Side-chain replacements in a minibinder against a bacterial DUF2007 domain

The site posed a problem of mixed chemistry. Nonpolar side chains lay among charged groups and exposed backbone, and a binder had to cover the greasy surface without burying polar atoms unpartnered. The target was a bacterial DUF2007 domain-containing protein, possibly just one domain of it, and the binder was a 93-residue minibinder that engaged it mainly through its second and third helices. All structures and effects on binding reported here came from computation, not experiment.

Target sequence: MREDCMWTVVYIAANRAQAEMLKNLLSSEGILANTRPAGVSMLGDGLYEVLVLESEADEAHAILCEQALK

Starting binder sequence: MSKKEVIAKLIEILAKIIKEIIEKLREAVEEGDEEEIKAYVSILMNALQMFGKFVRELGEDVTEEYISKFNEVQYLFIEVVKKIRELEEKLEQ

Predicted structure:
Amino acid sequence: MREDCMWTVVYIAANRAQAEMLKNLLSSEGILANTRPAGVSMLGDGLYEVLVLESEADEAHAILCEQALK
Amino acid sequence: MSKKEVIAKLIEILAKIIKEIIEKLREAVEEGDEEEIKAYVSILMNALQMFGKFVRELGEDVTEEYISKFNEVQYLFIEVVKKIRELEEKLEQ
């Protein structure tokens, strides 16, 4: 089964630059990440999603939330 | 009351307000009220920014408690963004 390869959203970034910075942070921690627009036109162009593999989601989420408060 | 004690109280109040904003946003999504959705997301983004600013202004090491509060709110935000996307997809049909 391929459930462990599922991508899941772990953070909503305010803009593209923040999403890319967070992706780079996760890479430095050894976690592969993708970014994509949130895809909601009624919210405008601002929001980006940061995604990781589901098996790494809890760790990634904690890293990103801690970084956001520093 | 010291300045830091006031800021800590404001962080606690703001966390509660953010959860209330998310609940109002969920209600707006269920009603399909696009103008309310836009308004509440804008308010939510400002409140999240303010939360981070207050934590940094407190000038202490980020504690597990503050990380946990932000973590919970981020998970709630992720879920509501998913619901907003689903609403838009249905409206495009």

Each candidate was built on the best design so far and compared with it. All replacements were in the binder.

Candidate 1. With I78V in the binder, the target was predicted to find it a looser partner. In helix 3, I78 had lain across target strand residues V9, V10, Y11 and I12. Valine, one carbon smaller, reached only V9 and Y11, so poorer coverage of this largely nonpolar patch probably explained the loss. The starting design was retained.

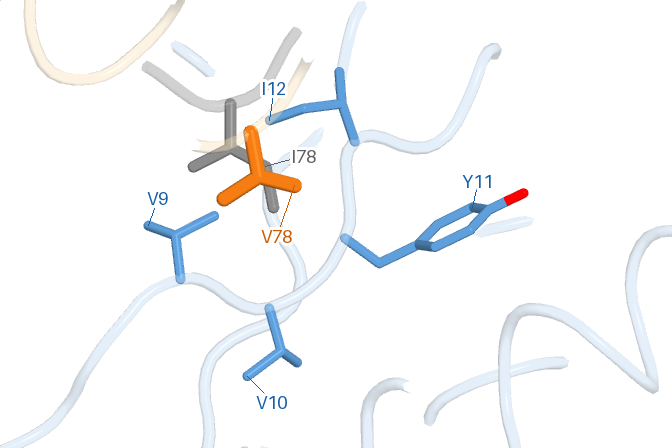
I78V beside target V9, V10, Y11 and I12, with the old side chain in gray, the new one in orange and target residues in blue. The close-ups each come from a single predicted structure, whose polar contacts are dashed; the text follows the consensus of the predictions, so the two can differ.

Candidate 2. When E34L and E88D were applied, predicted binding went down. In helix 2, leucine touched target M42 as glutamate had. Near the end of helix 3, the shorter aspartate kept its hydrogen bonds to target S41 but lost the one to the M42 backbone. Reduced reach was a plausible cause, although the replacements were not separated. Neither was kept.

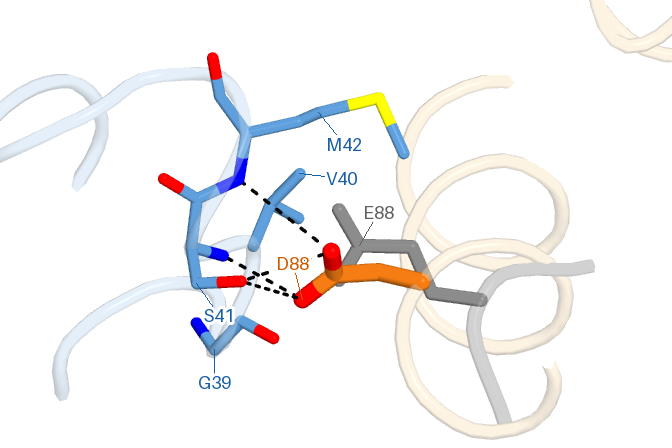
E88D with target G39, V40, S41 and M42.

Candidate 3. Following V41L, the modelled complex was less stable. This helix 2 position contacted target L43 with either side chain, so the added bulk found no new partner. Elsewhere, hydrogen bonds from binder Q74 to the target I12 backbone and from the binder N71 side chain to target H61 disappeared, suggesting a shift in fit. Valine stayed.

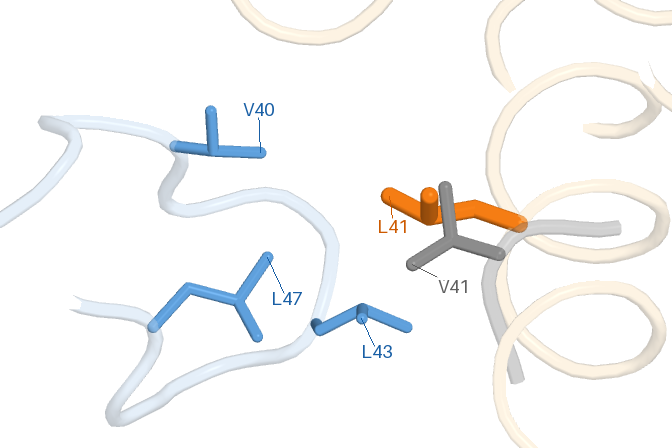
V41L with target V40, L43 and L47.

Candidate 4. For K38D with Q74E, the prediction was sharply weaker binding. Aspartate in helix 2 gave up most of the contact that lysine had made with target M42. In helix 3, glutamate preserved glutamine's contacts with target Y11, C65 and the I12 backbone, but brought a charge into largely nonpolar surroundings. That burial may have been costly, though either replacement could have contributed. Both were discarded.

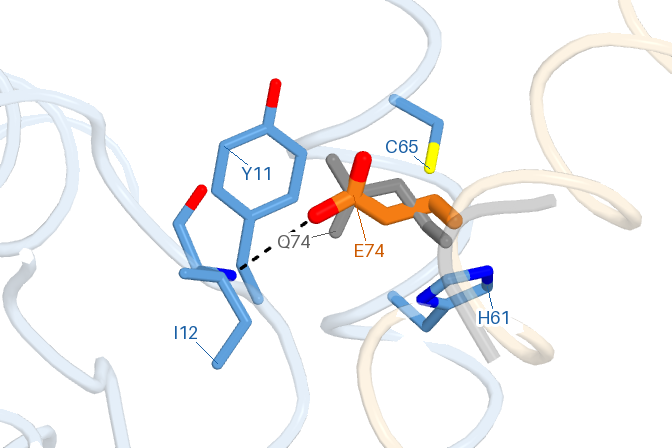
Q74E with target Y11, I12, H61 and C65.

Candidate 5. The computed effect of R56W was weaker engagement than in the best design so far. From helix 2, arginine had donated a hydrogen bond to the backbone of target A68, at the end of a helix, where carbonyls often lack partners. Tryptophan still rested against target K70 but lacked that bond, which its larger nonpolar surface apparently did not offset. Arginine was retained.

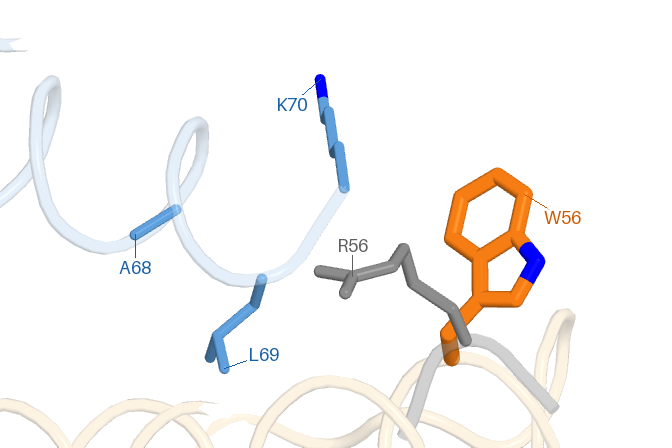
R56W with target A68, L69 and K70.

Candidate 6. With Q74I and K82R, both in helix 3, the predicted interaction benefited. Isoleucine surrendered the hydrogen bond to the target I12 backbone, but sat against target Y11 and C65 and added H61. Position 82 had no lasting target contact before or after. A nonpolar side chain between the target's strand and helix was therefore the likelier source of the gain, though it was not tested alone. This became the best design so far.

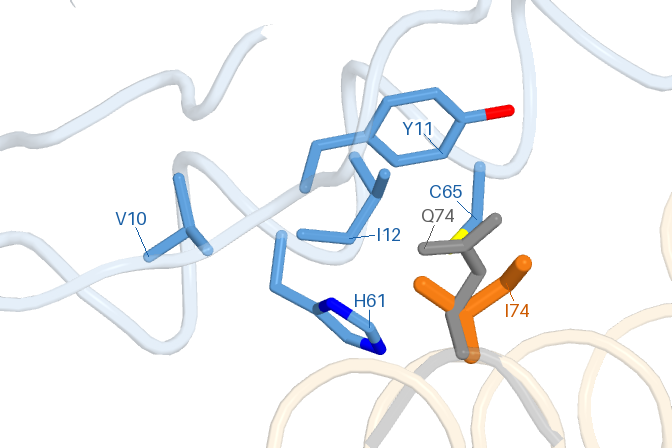
Q74I with target V10, Y11, I12, H61 and C65.

Candidate 7. Once L48K was introduced, the target was expected to find the binder a much looser partner. The helix 2 leucine had made no consistent target contact, and lysine only grazed target Y11 and I12. Binder N71 also lost its main-chain hydrogen bond to target H61. The contacts hardly explained so large a drop; a charge beside a nonpolar patch, or disturbed packing within the binder, may have been responsible. Leucine stayed.

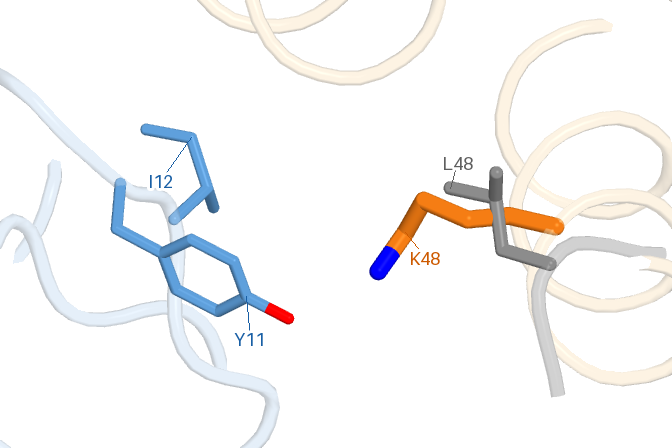
L48K with target Y11 and I12.

Candidate 8. When F70V and E88K were applied to helix 3, predicted binding fell steeply, although the complex could not be modelled reliably and the new contacts were unknown. F70 had covered target C65, A68 and L69, while E88 had accepted hydrogen bonds from target S41 and M42. Valine offered far less surface, and the lysine ammonium group could not accept such bonds, so either might have undermined the interface. Neither was kept.

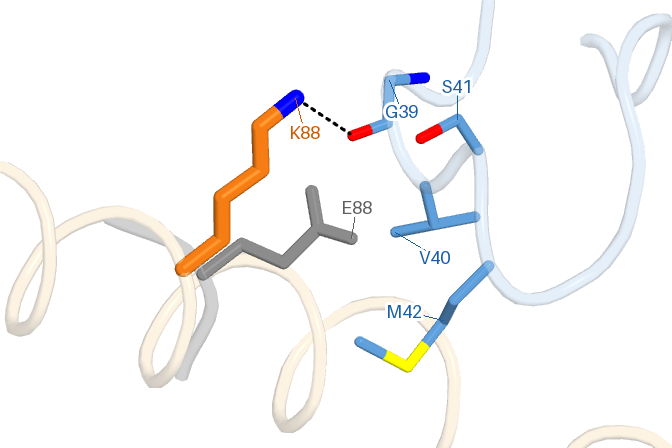
E88K with target G39, V40, S41 and M42.

Candidate 9. Following N71K and I78V, the complex was computed to be less stable. In helix 3, lysine formed a salt bridge with target D58, but the position lost its main-chain hydrogen bond to target H61 and its contact with C65. V78 again covered less of the strand, this time only target V9 and I12. Since I78V had been unfavorable alone, the lysine's own effect was unclear. The pair was dropped.

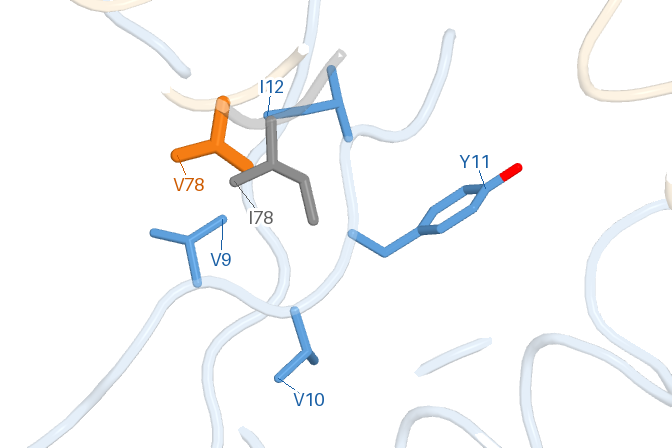
I78V with target V9, V10, Y11 and I12.

Candidate 10. For K38A with F70Y, the prediction was essentially flat. Alanine only brushed target M42 and L43, whereas lysine had rested on M42. Tyrosine kept the ring contacts with target C65, A68 and L69 and added a hydrogen bond to target Y11. The replacements may each have been neutral, or may have cancelled. The best design so far was unchanged.

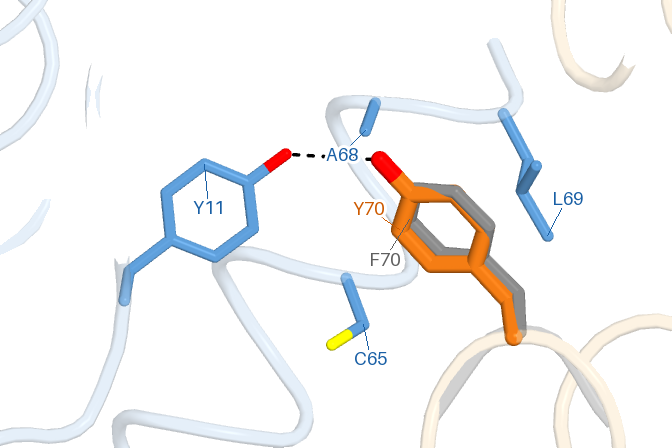
F70Y with target Y11, C65, A68 and L69.

Candidate 11. The modelled effect of M45L with R85V was reduced engagement. In helix 2, leucine kept methionine's contact with target A14 and added L47. In helix 3, R85 had formed a salt bridge with target E49, hydrogen-bonded to the A38 backbone and lain against V40. Valine merely skimmed that loop. Losing the polar interactions probably outweighed any relief of repulsion from nearby target R36, though the replacements were not separated. Both were discarded.

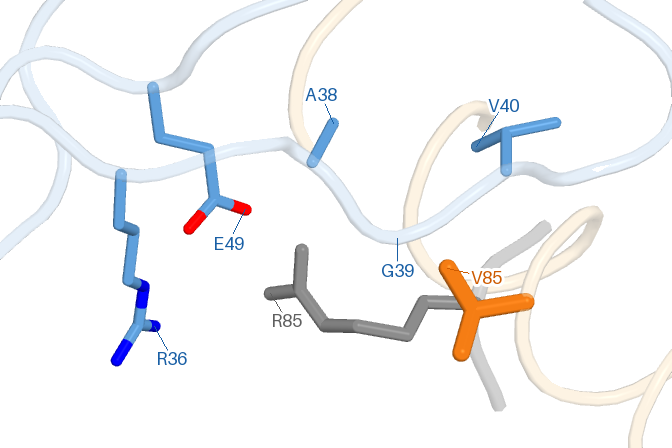
R85V with target R36, A38, G39, V40 and E49.

Candidate 12. With N71L, the predicted interaction suffered badly. Leucine still touched target H61 and C65, but the main-chain hydrogen bond to H61 was lost. Binder I74 also parted from both residues, and binder F51 from target L69. Because leucine has the same backbone as asparagine, the lost bond suggested that its bulk had displaced helix 3. Asparagine was retained.

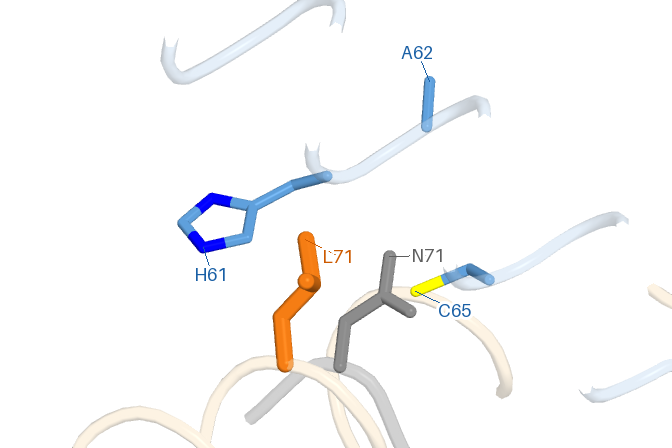
N71L with target H61, A62 and C65.

Candidate 13. With F70M and N71T together, the target was predicted to find the binder a tighter partner. Methionine kept target C65 and L69 while releasing A68. Threonine preserved the contacts with target H61 and C65 and, unlike lysine or leucine, the main-chain hydrogen bond. Binder V62 and I67 regained target L69 and E66, respectively. A flexible side chain beside a compact one may have seated the helix better, but neither could be credited alone. This became the best design so far.

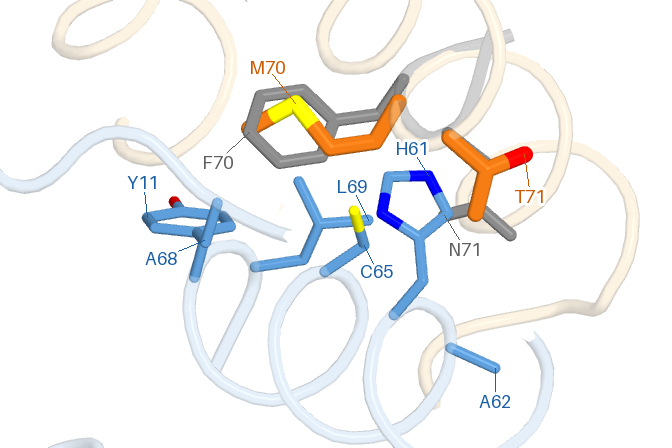
F70M and N71T with target Y11, H61, A62, C65, A68 and L69.

Candidate 14. When I84A was applied, predicted binding went up. In helix 3, isoleucine had contacted target V40 and M42; alanine contacted M42 and L43. Binder I37 and K38 also gained target L43, and K38 reached G44, while binder V41 lost L43. Removing bulk apparently let this target segment settle between the binder's helices. The candidate became the best design so far.

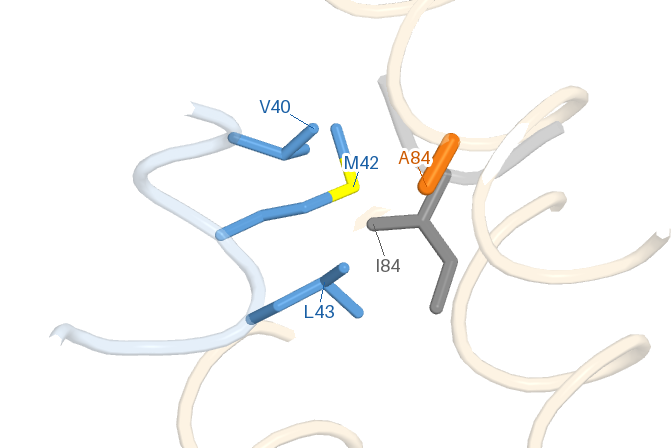
I84A with target V40, M42 and L43.

Candidate 15. Following Y75L and E88Q in helix 3, the modelled complex was less stable. Leucine maintained tyrosine's contact with target H61, but binder T71 lost its hydrogen bond to that residue. Glutamine still bonded to target S41 and gained a bond to the G39 backbone, yet lost all contact with M42. A neutral amide may have suited those backbone NH groups less well than a carboxylate, although Y75L could also have contributed. Neither was kept.

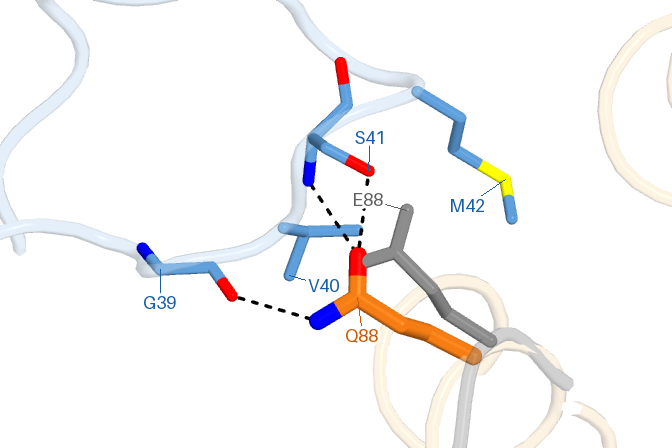
E88Q with target G39, V40, S41 and M42.

Candidate 16. For R85Q, the prediction was much weaker binding. Glutamine kept the hydrogen bond to the target A38 backbone and the contact with V40, but a neutral hydrogen bond replaced the salt bridge to target E49. Binder K38 also lost target L43 and G44. Consistent with R85V, this suggested that a long, positive side chain was worth having despite the like charge of target R36. Arginine stayed.

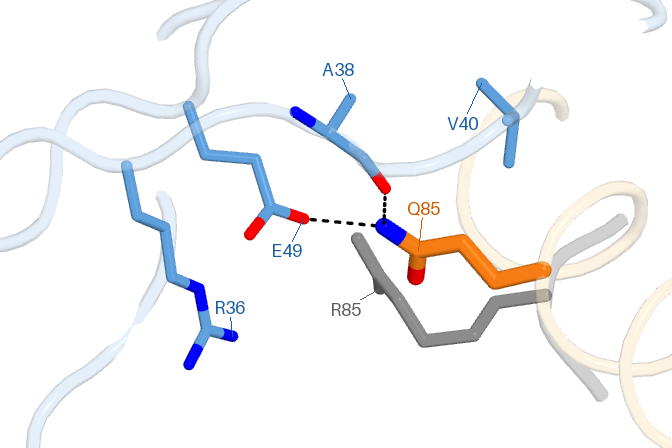
R85Q with target R36, A38, V40 and E49.

Candidate 17. The computed effect of V55L with A84N was a large loss of engagement, with the caveat that no dependable binding arrangement emerged. V55 in helix 2 had touched target L69, and A84 had adjoined target M42 and L43. Both replacements added bulk, and asparagine also brought a polar group to a nonpolar spot. Crowding was plausible, but could not be confirmed from contacts. Both were discarded.

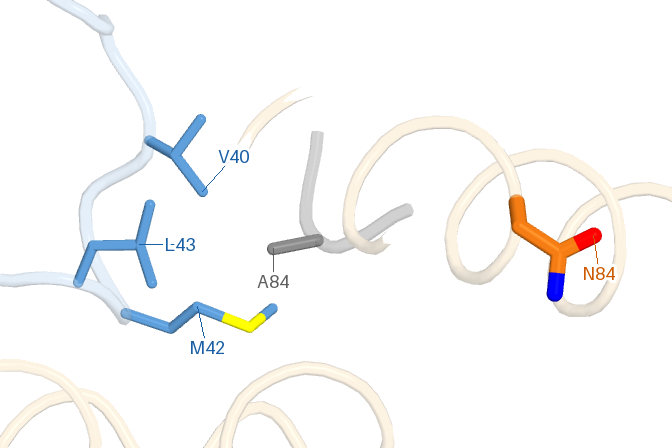
A84N, laid onto the earlier design's pose, with target V40, M42 and L43.

Candidate 18. With F51L and G52R in helix 2, the predicted interaction suffered severely. Leucine failed to maintain phenylalanine's contact with target L69. Glycine had lain at the margin of target A68 and L69, and arginine made only glancing contact with target Y11, Q18 and A68. Lost nonpolar coverage, a long side chain in limited space, or both could have been responsible. Neither was kept.

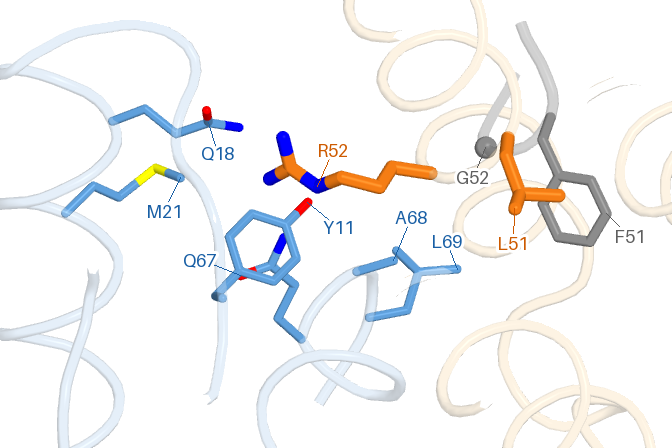
G52R and F51L with target Y11, Q18, M21, Q67, A68 and L69.

The best design overall was candidate 14, which carried F70M, N71T, Q74I, K82R and I84A. It was predicted to bind far better than the starting design, and its interface was modelled with confidence.

Final binder sequence: MSKKEVIAKLIEILAKIIKEIIEKLREAVEEGDEEEIKAYVSILMNALQMFGKFVRELGEDVTEEYISKMTEVIYLFIEVVRKARELEEKLEQ

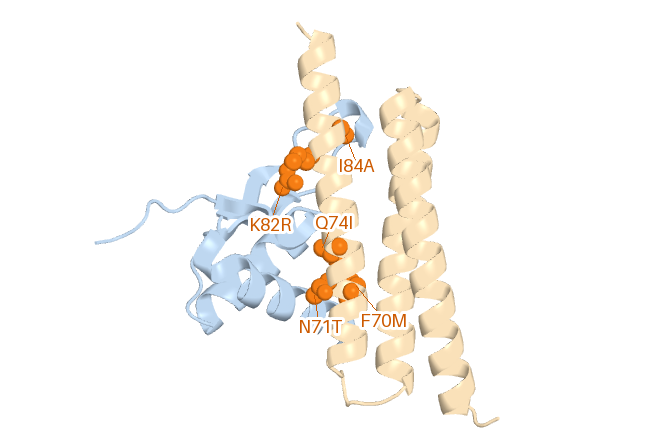
The whole final complex, with the target in pale blue, the binder in pale orange and side chains that differ from the start as orange spheres.

The predictions favored nonpolar side chains of well-matched size across most of this site. Binder I74, F77, I78 and V81 covered the target strand from V9 to I12, and isoleucine was preferred to valine at 78. Binder F51, V55, V62 and M70 surrounded target L69. Beside target H61, the favored designs had a compact polar residue at binder position 71 and kept its main-chain hydrogen bond. Near target M42 and L43, the models favored leaving room, with alanine at binder position 84 and valine at 41.

At the edges, they favored long, charged side chains: binder R85 for target E49, binder R56 for the target A68 backbone, and binder E88 for target S41 and M42, although position 88 was only ever changed alongside another. The predictions argued against neutralizing R85, adding bulk at binder positions 41, 71 or 84, and placing charge near target Y11 and I12 from binder position 48 or, less certainly, 74. A new hydrogen bond or salt bridge did not by itself ensure better predicted binding.